# Fitting a nanobody to a YCII-related domain

The surface this nanobody covers is a mostly helical patch, with both nonpolar and charged side chains, on a YCII-related domain-containing protein from Propylenella binzhouense. All structures and binding outcomes here come from a structure prediction model, and none is measured in an assay.

Target sequence: MEIPVAELDVEKERARRAAEGMRLYMVFMEPREGAGDRSAIRGEHFAFVNALEHSGRLVAGGPLVDEASGKVLGRGVFILRGASLGEVEAIMREEPFHRNGFRDIVVHAWRLAEGELLSLLRDREPEA

Starting nanobody: EVQLVESGGGLVQAGGSLRLSCVASGITISTSTMAWYRQPPGNERDWVATILGSLTLYADSVKGRFTVSRDNAKNTLYLQMNSLEPEDTATYYCWDARHNIWGQGTLVTVSS

Computed backbone of the complex, before any changes:
């Protein structure tokens, strides 16, 4: 006999995962329409990413790729640690491509609630 | 001509303080991303701190002890180093990321 779906408290389980998940921030970066050559800012962008990584804030990052062409589209994703959405937004406001008008950013509070990455980060996370 | 010149290094006892300066000429640093790096004797160059806009970020090993700042009127980047430890002994370099220009470095020696 199958257990009826109505006996599963799916909404309660979803709420529990969101409350108990690791507090991270997902950052989407998109090139602005009509933006010019950004090669002059490339060094500052690398300095920004390096500082995030070596200060322990950058959990993951990378470009979005068009698989059909293999081209890097100027779009990217960061996954950051932070104390609050506001703190991460303030940090990303200073991102050199964004600050100089070449990219737009959106930051989302993200609860990492399941999956292999959660296990790996918890195994390596020193307790604050 | 674009040039970065560090100064303020020297010999200091553990627990002491130093303030390093990096004077820029030929460029304005107020809007540039600037960083401090250090190279311990016989080792590779390590990141110390970065300043961009109002944001400052630090390596874990110096967080709480070092403060990076800049004086736009003097076109100068500073690194205030407090509670110095022998492990802080290194040649310290400033770097302008926008122009990819390094200074020649200033030696800091922390004795036990």
């Amino acid at each position: 006999m199958e257990i009826p779906v109505a006996e599963l408290d799916v909404e309660k389980e979803r709420a529990r995962r969101a409350a108990e998940g690791m507090r991270l921030y997902m950052v989407f970066m998109e090139p602005r329409e009509g933006a010019g050559d950004r090669s002059a800012i490339r060094g500052e962008h690398f300095a920004f990413v390096n500082a995030l990584e070596h200060s322990g804030r950058l959990v993951a990052g990378g470009p979005l790729v068009d698989e059909a062409s293999g081209k890097v589209l100027g779009r990217g994703v960061f996954i950051l640690r932070g104390a609050s959405l506001g703190e991460v937004e303030a940090i990303m406001r200073e991102e050199p491509f964004h600050r100089n008008g070449f990219r737009d950013i959106v930051v989302h509070a993200w609860r990492l609630a399941e999956g292999e990455l959660l296990s790996l980060l918890r195994d390596r996370e020193p307790e604050a | 001509e674009v040039q970065l010149v560090e100064s303020g290094g020297g010999l200091v006892q553990a627990g002491g303080s130093l303030r390093l300066s990096c004077v820029a000429s030929g460029i304005t640093i107020s809007t540039s991303t600037m960083a401090w790096y250090r190279q311990p004797p016989g080792n590779e160059r390590d990141w110390v701190a970065t300043i961009l806009g109002s944001l400052t970020l630090y390596a874990d090993s110096v967080k709480g002890r070092f403060t990076v700042s800049r004086d736009n009127a003097k076109n100068t980047l500073y690194l205030q180093m407090n509670s110095l430890e022998p492990e802080d002994t290194a040649t310290y370099y400033c770097w302008d990321a926008r122009h990819n220009i390094w200074g020649q470095g200033t030696l800091v020696t922390v004795s036990s």

Numbering is sequential along each chain and follows no antibody scheme. Each round mutates the reference, the best binder so far, and is compared with it.

## Round 1

Q: Binder Leu57, in CDR2, rests against target Ala51 and Arg57, and binder Ala97, in CDR3, against target Glu44. What does Leu57→Phe + Ala97→Leu do?

A: The predicted effect is negative. No reliable binding arrangement emerges. Either larger side chain may crowd its site, but their effects cannot be separated.

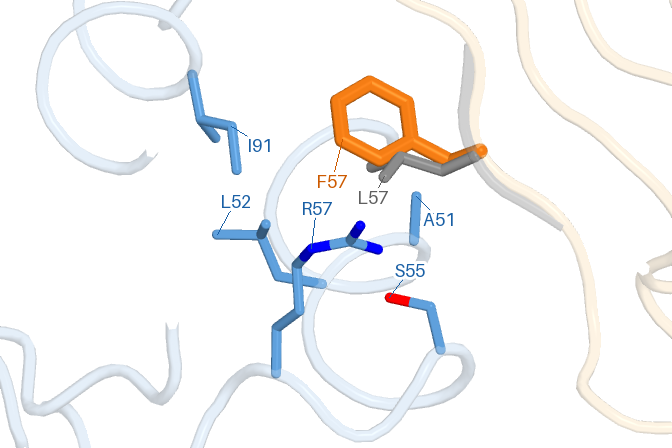
Leu57→Phe laid onto the earlier pose, with the old side chain gray, the new one orange and target residues, including Ala51 and Arg57, blue. Only one of the repeated predictions is pictured each time, with dashes for its possible hydrogen bonds; the text goes by what most predictions agree on, which may be fewer bonds.

## Round 2

Q: In CDR2, binder Leu52 touches target Phe48, Glu94 and Pro96, while binder Leu57 touches target Ala51 and Arg57. How does Leu52→Tyr + Leu57→Tyr fare?

A: It is far inferior by the score. The nanobody cannot be placed with confidence, perhaps because rigid rings fit poorly in one or both leucine sites.

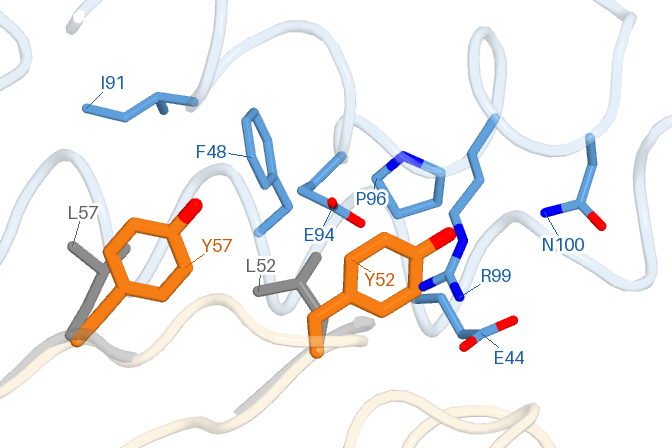
Leu52→Tyr + Leu57→Tyr overlaid on the earlier pose, near target Phe48, Glu94 and Pro96.

## Round 3

Q: What happens with Leu52→Tyr alone, replacing the leucine that meets target Phe48, Glu94 and Pro96?

A: The mutation is predicted to be strongly damaging, and it yields no dependable pose. Tyrosine here is thus enough to upset the starting design, possibly because it cannot reproduce leucine's compact packing.

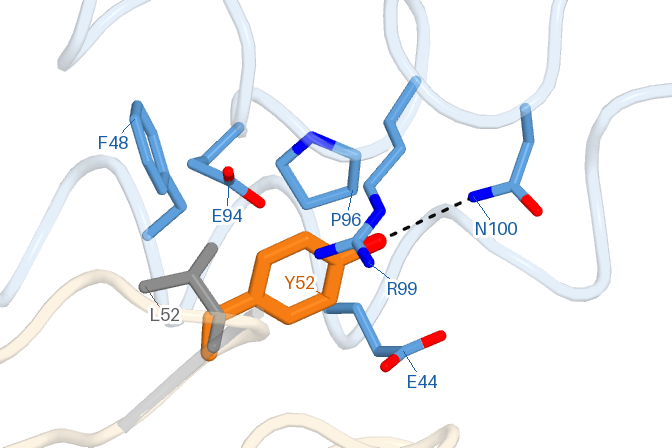
Leu52→Tyr with target Phe48, Glu94, Pro96 and Arg99.

## Round 4

Q: Binder Gly53, in CDR2, only grazes target Glu94 and Arg99. What is the effect of Gly53→Tyr?

A: It is predicted to be neutral, so the starting design remains the reference. The ring lies against target Arg99. There is evidently room for it, but an added contact need not improve a design.

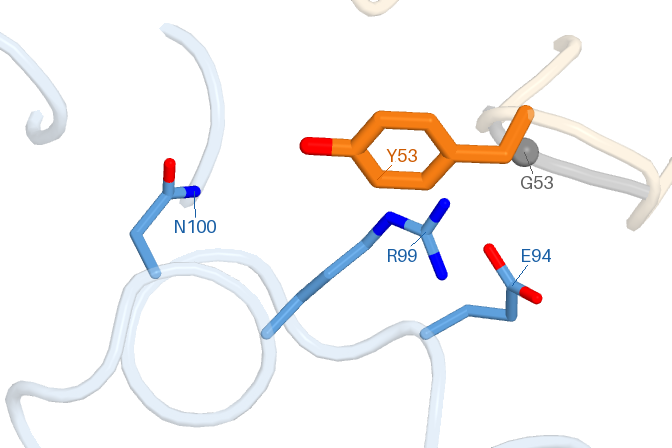
Gly53→Tyr with target Glu94, Arg99 and Asn100.

## Round 5

Q: Binder Thr33, in CDR1, sits against target Glu44 and hydrogen-bonds to it through backbone and side chain. What follows from Thr33→Lys?

A: It is predicted to destabilize the complex greatly, leaving the pose uncertain. Although lysine can pair with glutamate, its long chain may not fit where the short, branched threonine does.

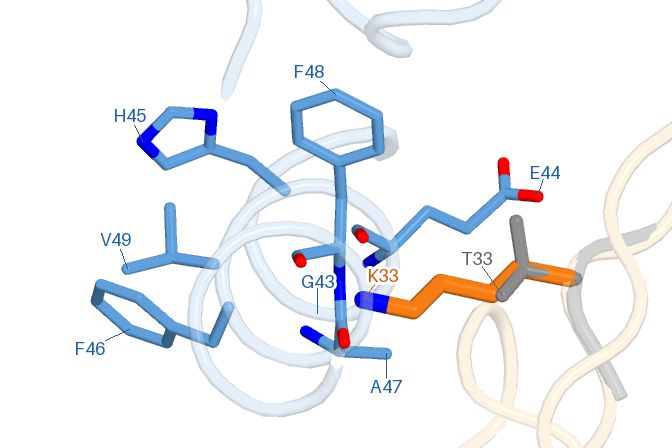
Thr33→Lys laid onto the earlier pose, beside target Glu44, Ala47 and Phe48.

## Round 6

Q: Binder Met34, in CDR1, has no consistent contact with the target. How does Met34→Ile compare?

A: It is superior by the score and becomes the reference. Ile34 has no lasting target contact either, but binder Trp95 gains packing against target Phe46, while binder Thr50 eases off target Ala51. The effect is probably indirect, with isoleucine adjusting the nanobody's internal packing.

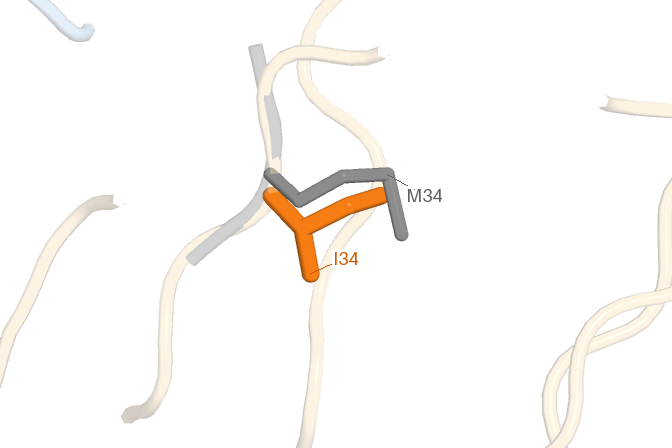
Met34→Ile, with no target residue close enough to be drawn.

## Round 7

Q: In CDR2, Leu52 meets target Phe48, Glu94 and Pro96, Gly53 skims target Glu94 and Arg99, and Leu55 covers target Phe48, Ile91 and Glu94. What does Leu52→Glu + Gly53→His + Leu55→Phe do?

A: The combination is predicted to be highly deleterious. Binder His53 forms a backbone hydrogen bond with target Glu94, but Glu52 brings a negative charge close to that same glutamate. Binder Phe55 misses target Phe48, and binder Thr33 loses a hydrogen bond to target Glu44. Repulsion and lost nonpolar packing plausibly both contribute.

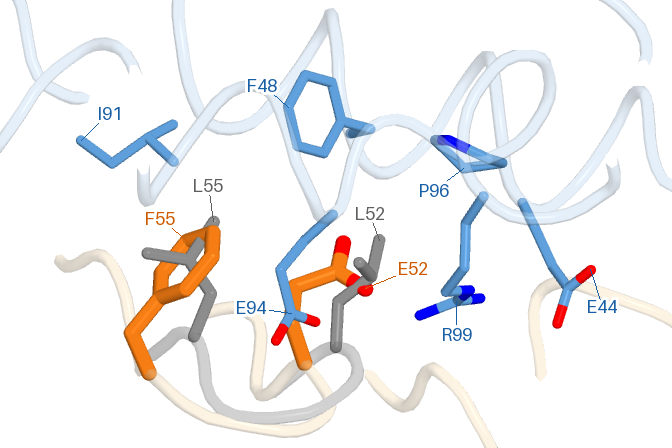
Leu52→Glu + Leu55→Phe with target Phe48, Ile91 and Glu94.

## Round 8

Q: Binder Ser54, in CDR2, hydrogen-bonds to target Glu94, Leu55 contacts target Phe48, Ile91 and Glu94, and Ala97 abuts target Glu44. How does Ser54→Ala + Leu55→Val + Ala97→Gly fare?

A: Its predicted effect is strongly negative. No trustworthy pose results. Each mutation trims a side chain, so together they may remove too much of the contact surface.

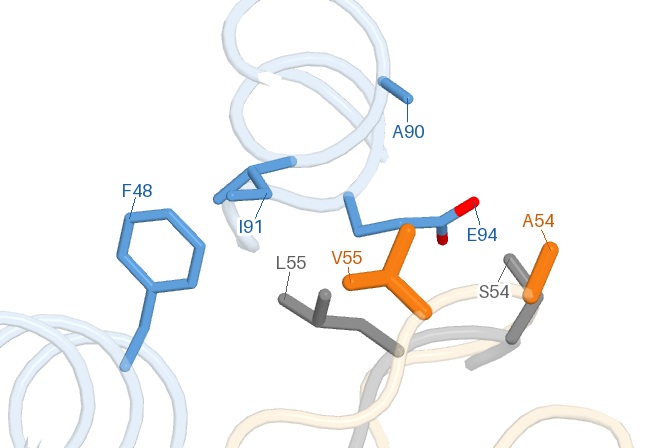
Ser54→Ala + Leu55→Val with target Phe48, Ile91 and Glu94.

## Round 9

Q: The same binder residues touch target Glu94, the Phe48 and Ile91 patch, and Glu44. What about Ser54→Thr + Leu55→His + Ala97→Gly?

A: This variant is inferior by the score. Thr54 loses the hydrogen bond, His55 lies against target Glu87 and Ile91, and Gly97 hardly reaches the target. Binder Leu52 also leaves target Pro96, and binder Trp95 leaves target Phe46. The interface seems to loosen broadly, with no single mutation clearly responsible.

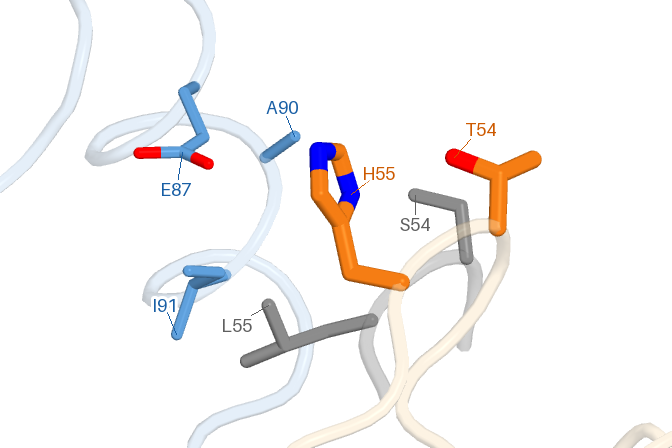
Ser54→Thr + Leu55→His near target Glu87, Ala90 and Ile91, with the old binder laid onto the new pose.

## Round 10

Q: In CDR2, binder Thr50 just brushes target Ala47 and Ala51, while Leu52 lies against target Phe48, Glu94 and Pro96. What comes of Thr50→Tyr + Leu52→Tyr?

A: The pair is predicted to be advantageous and is carried forward. Tyr50 spreads over target Ala47, Phe48 and Ala51, and Tyr52 leans on target Arg99. Binder Thr33 gains a hydrogen bond to that arginine, while binder Ser54 loses its bond to target Glu94.

Small alanines leave room for a ring on a helix face, and Tyr50 may take over the Phe48 contact that leucine supplied. That could explain the contrast with round 3, although binder Ile34 is also new since then.

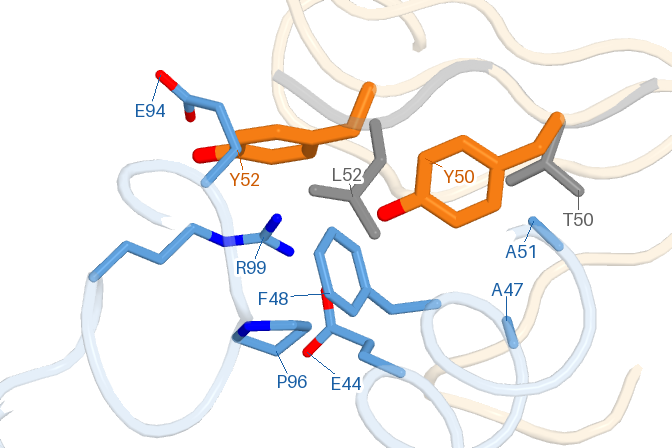
Thr50→Tyr + Leu52→Tyr with target Ala47, Phe48, Ala51 and Arg99.

## Round 11

Q: Binder Tyr50 covers target Ala47, Phe48 and Ala51, Tyr52 meets target Arg99, and Leu57 meets target Ala51 and Arg57. What does Tyr50→Arg + Tyr52→Asn + Leu57→Ala do?

A: It is predicted to destabilize the complex severely. The binder finds no convincing position, probably because so much aromatic and nonpolar surface is removed at once.

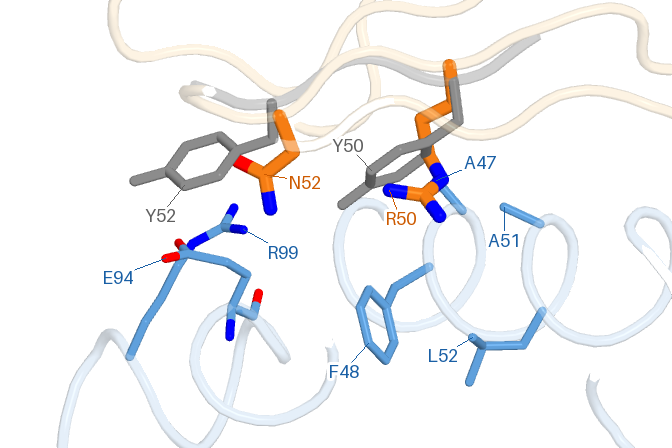
Tyr50→Arg + Tyr52→Asn overlaid on the earlier pose, near target Phe48, Ala51 and Arg99.

## Round 12

Q: How does Tyr50→Lys fare alone, replacing the ring that lies over target Ala47, Phe48 and Ala51?

A: By the score it is far inferior, and its pose is unresolved. Lysine would place a charge against a nonpolar patch, a likely cost that neither threonine nor tyrosine carries.

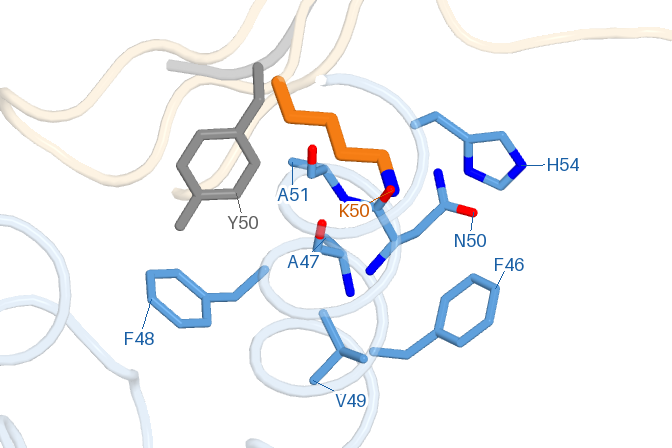
Tyr50→Lys laid onto the earlier pose, beside target Ala47, Phe48 and Ala51.

## Round 13

Q: Binder Leu57 nestles against target Ala51 and Arg57. What is the effect of Leu57→Ser?

A: The change is predicted to be very damaging, with no reliable placement of the binder. Small, polar serine probably cannot cover the alanine and the arginine's hydrocarbon stem. Variants with aromatic rings here also fell behind, though with other mutations present, so leucine's shape may matter too.

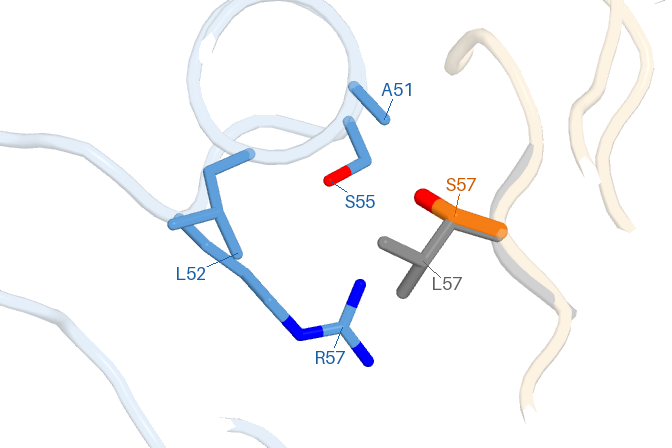
Leu57→Ser on the earlier pose, near target Ala51, Ser55 and Arg57.

## Round 14

Q: Binder Tyr52 rests on target Arg99, and binder Tyr58, also in CDR2, lightly touches target His54 and Ser55. What follows from Tyr52→Val + Tyr58→Phe?

A: The predicted effect is sharply negative. Val52 contacts target Glu94 and Arg99, and Phe58 grazes target Ser55. Binder Thr33 loses its hydrogen bond to target Arg99, and binder Leu55 leaves target Phe48. Yet binder Thr31 gains a backbone hydrogen bond with target Arg99, and binder Arg98 reaches target Ile41 and Asn100. These mixed changes do not explain so large a drop.

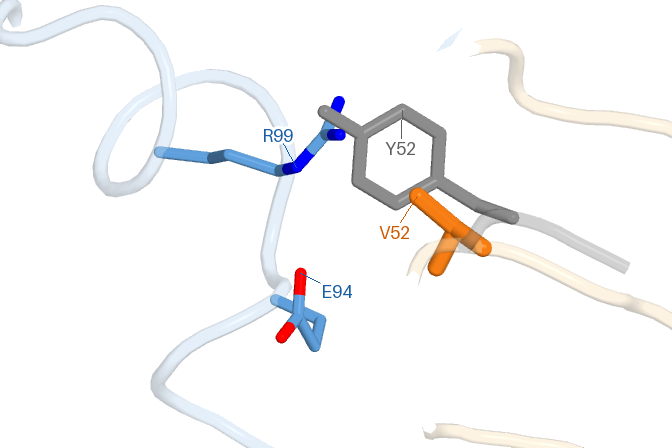
Tyr52→Val with target Glu94 and Arg99.

## Round 15

Q: In CDR3, Trp95 lies on target Phe46 and Ala47, while binder Ala97 and Arg98 press against target Glu44, the arginine forming a salt bridge. How does Trp95→Ala + Ala97→Leu + Arg98→Tyr compare?

A: It is predicted to be severely deleterious. No credible pose remains. Losing the large ring and the charge pair is a likely cause, though neither is tested alone.

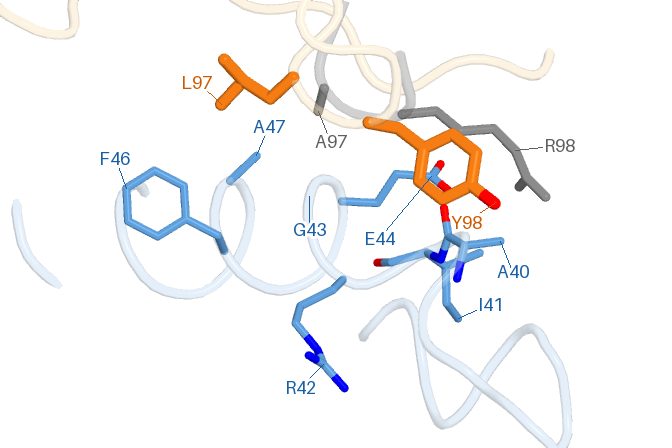
Ala97→Leu + Arg98→Tyr laid onto the earlier pose, near target Ile41, Glu44 and Ala47.

## Round 16

Q: Binder Thr33 hydrogen-bonds to target Glu44 and Arg99, binder Gly53 has no persistent contact, and Tyr58 skims target His54 and Ser55. What does Thr33→Val + Gly53→Tyr + Tyr58→Trp do?

A: The set is predicted to stabilize the complex and becomes the reference. Val33 stays against target Glu44 without the hydrogen bonds, Tyr53 lies on target Arg99, and Trp58 only brushes target Ser55. Binder Tyr52 gains packing against target Pro96 and a hydrogen bond to target Asn100.

Valine preserves threonine's shape, and the neighboring tyrosines may seat CDR2 better. No mutation can take sole credit, and Gly53→Tyr alone was neutral in the starting design.

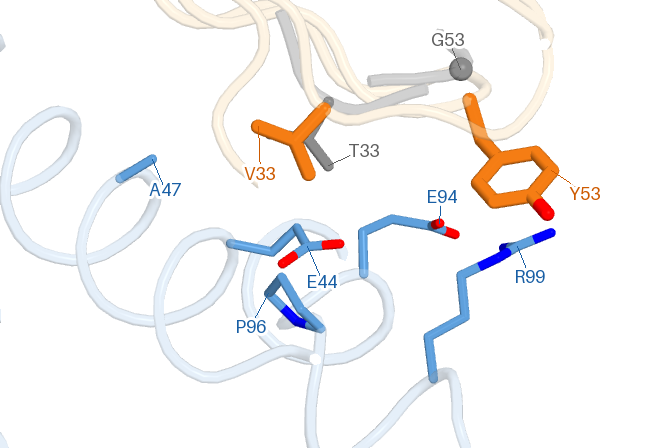
Thr33→Val + Gly53→Tyr with target Glu44, Pro96 and Arg99.

## Round 17

Q: Binder Tyr50 sits on target Ala47, Phe48 and Ala51, and binder Ser54 scarcely reaches target Glu94. What comes of Tyr50→Trp + Ser54→Glu?

A: The result is far inferior by the score. Trp50 keeps tyrosine's partners and adds target Pro96, but binder Leu55 loses target Phe48, and Glu54 makes no stable contact. The larger ring may displace Leu55, or the new glutamate may be repelled by target Glu94.

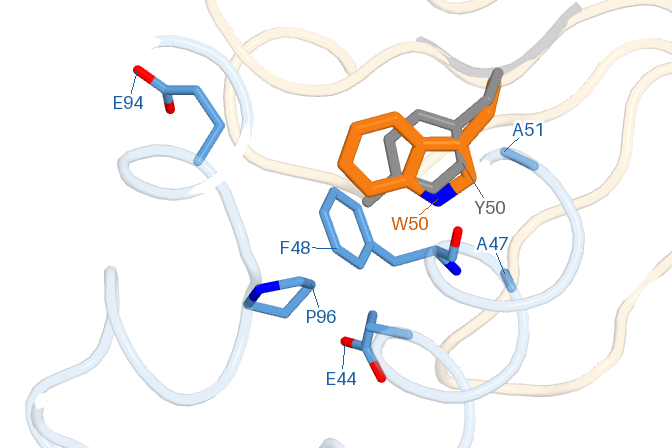
Tyr50→Trp with target Ala47, Phe48, Ala51 and Pro96.

## Round 18

Q: Binder Ala97 tucks against target Glu44. How does Ala97→Ser fare?

A: It is predicted to be deleterious. Ser97 makes only glancing contact with target Gly43, Glu44 and Ala47. The added hydroxyl probably suits this close fit less well than a plain methyl group.

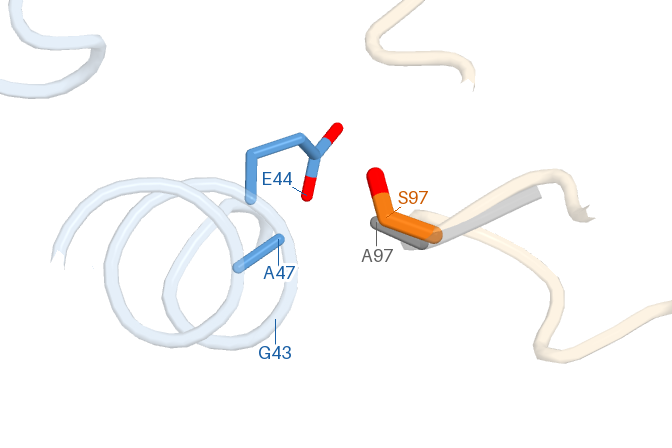
Ala97→Ser with target Gly43, Glu44 and Ala47.

## Round 19

Q: Binder Tyr53 leans on target Arg99, and binder Ala97 on target Glu44. What is the effect of Tyr53→Gly + Ala97→Gly?

A: The pair is predicted to be strongly damaging. Gly53 has no lasting contact, Gly97 merely skims target Gly43 and Glu44, and binder Tyr52 loses its hydrogen bond to target Asn100. Glycine removes packing and may make both loops more flexible.

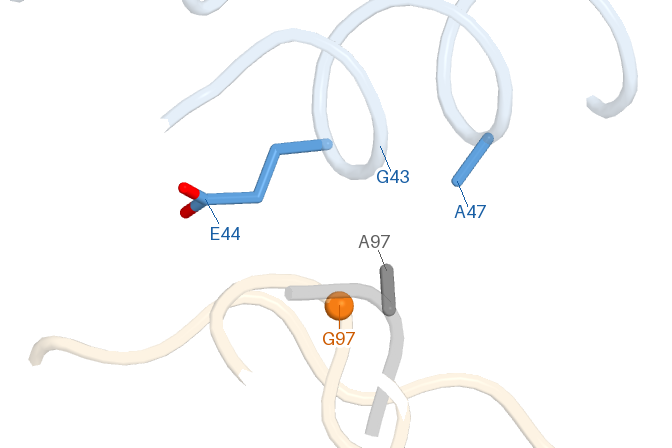
Ala97→Gly with target Gly43, Glu44 and Ala47.

## What this target wants from a binder

The best design is the reference from round 16, far superior to the start by the score and with a confidently predicted interface. It carries Thr33→Val + Met34→Ile + Thr50→Tyr + Leu52→Tyr + Gly53→Tyr + Tyr58→Trp.

Final nanobody: EVQLVESGGGLVQAGGSLRLSCVASGITISTSVIAWYRQPPGNERDWVAYIYYSLTLWADSVKGRFTVSRDNAKNTLYLQMNSLEPEDTATYYCWDARHNIWGQGTLVTVSS

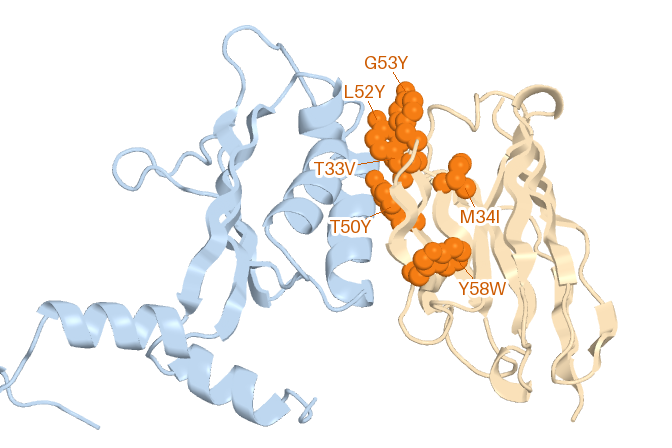
The whole final complex, with the target pale blue, the binder pale orange and side chains that differ from the start as orange spheres.

The predictions favor nonpolar cover for target Ala47, Phe48, Ala51 and Ile91, supplied by binder Tyr50, Leu55, Leu57 and Trp95. Beside it, they favor binder tyrosines at 52 and 53 against target Arg99, although Tyr52 appears in an improved design only alongside Tyr50 and Ile34. Away from the interface, isoleucine at 34 is favored in its own right.

Around target Glu44, the favored binder has a short, branched residue at 33, alanine at 97 and a salt-bridging arginine at 98. In the framework, Tyr37 hydrogen-bonds to target Asn50 and Trp47 rests on target Ala51, His54 and Ser55, though neither is tested by mutation.

Among single binder mutations, the predictions argue against lysine at 33 or 50 and serine at 57 or 97. Less certainly, because the evidence comes from combinations, they disfavor acidic side chains near target Glu94, aromatic rings at binder position 57, and glycine or leucine at 97.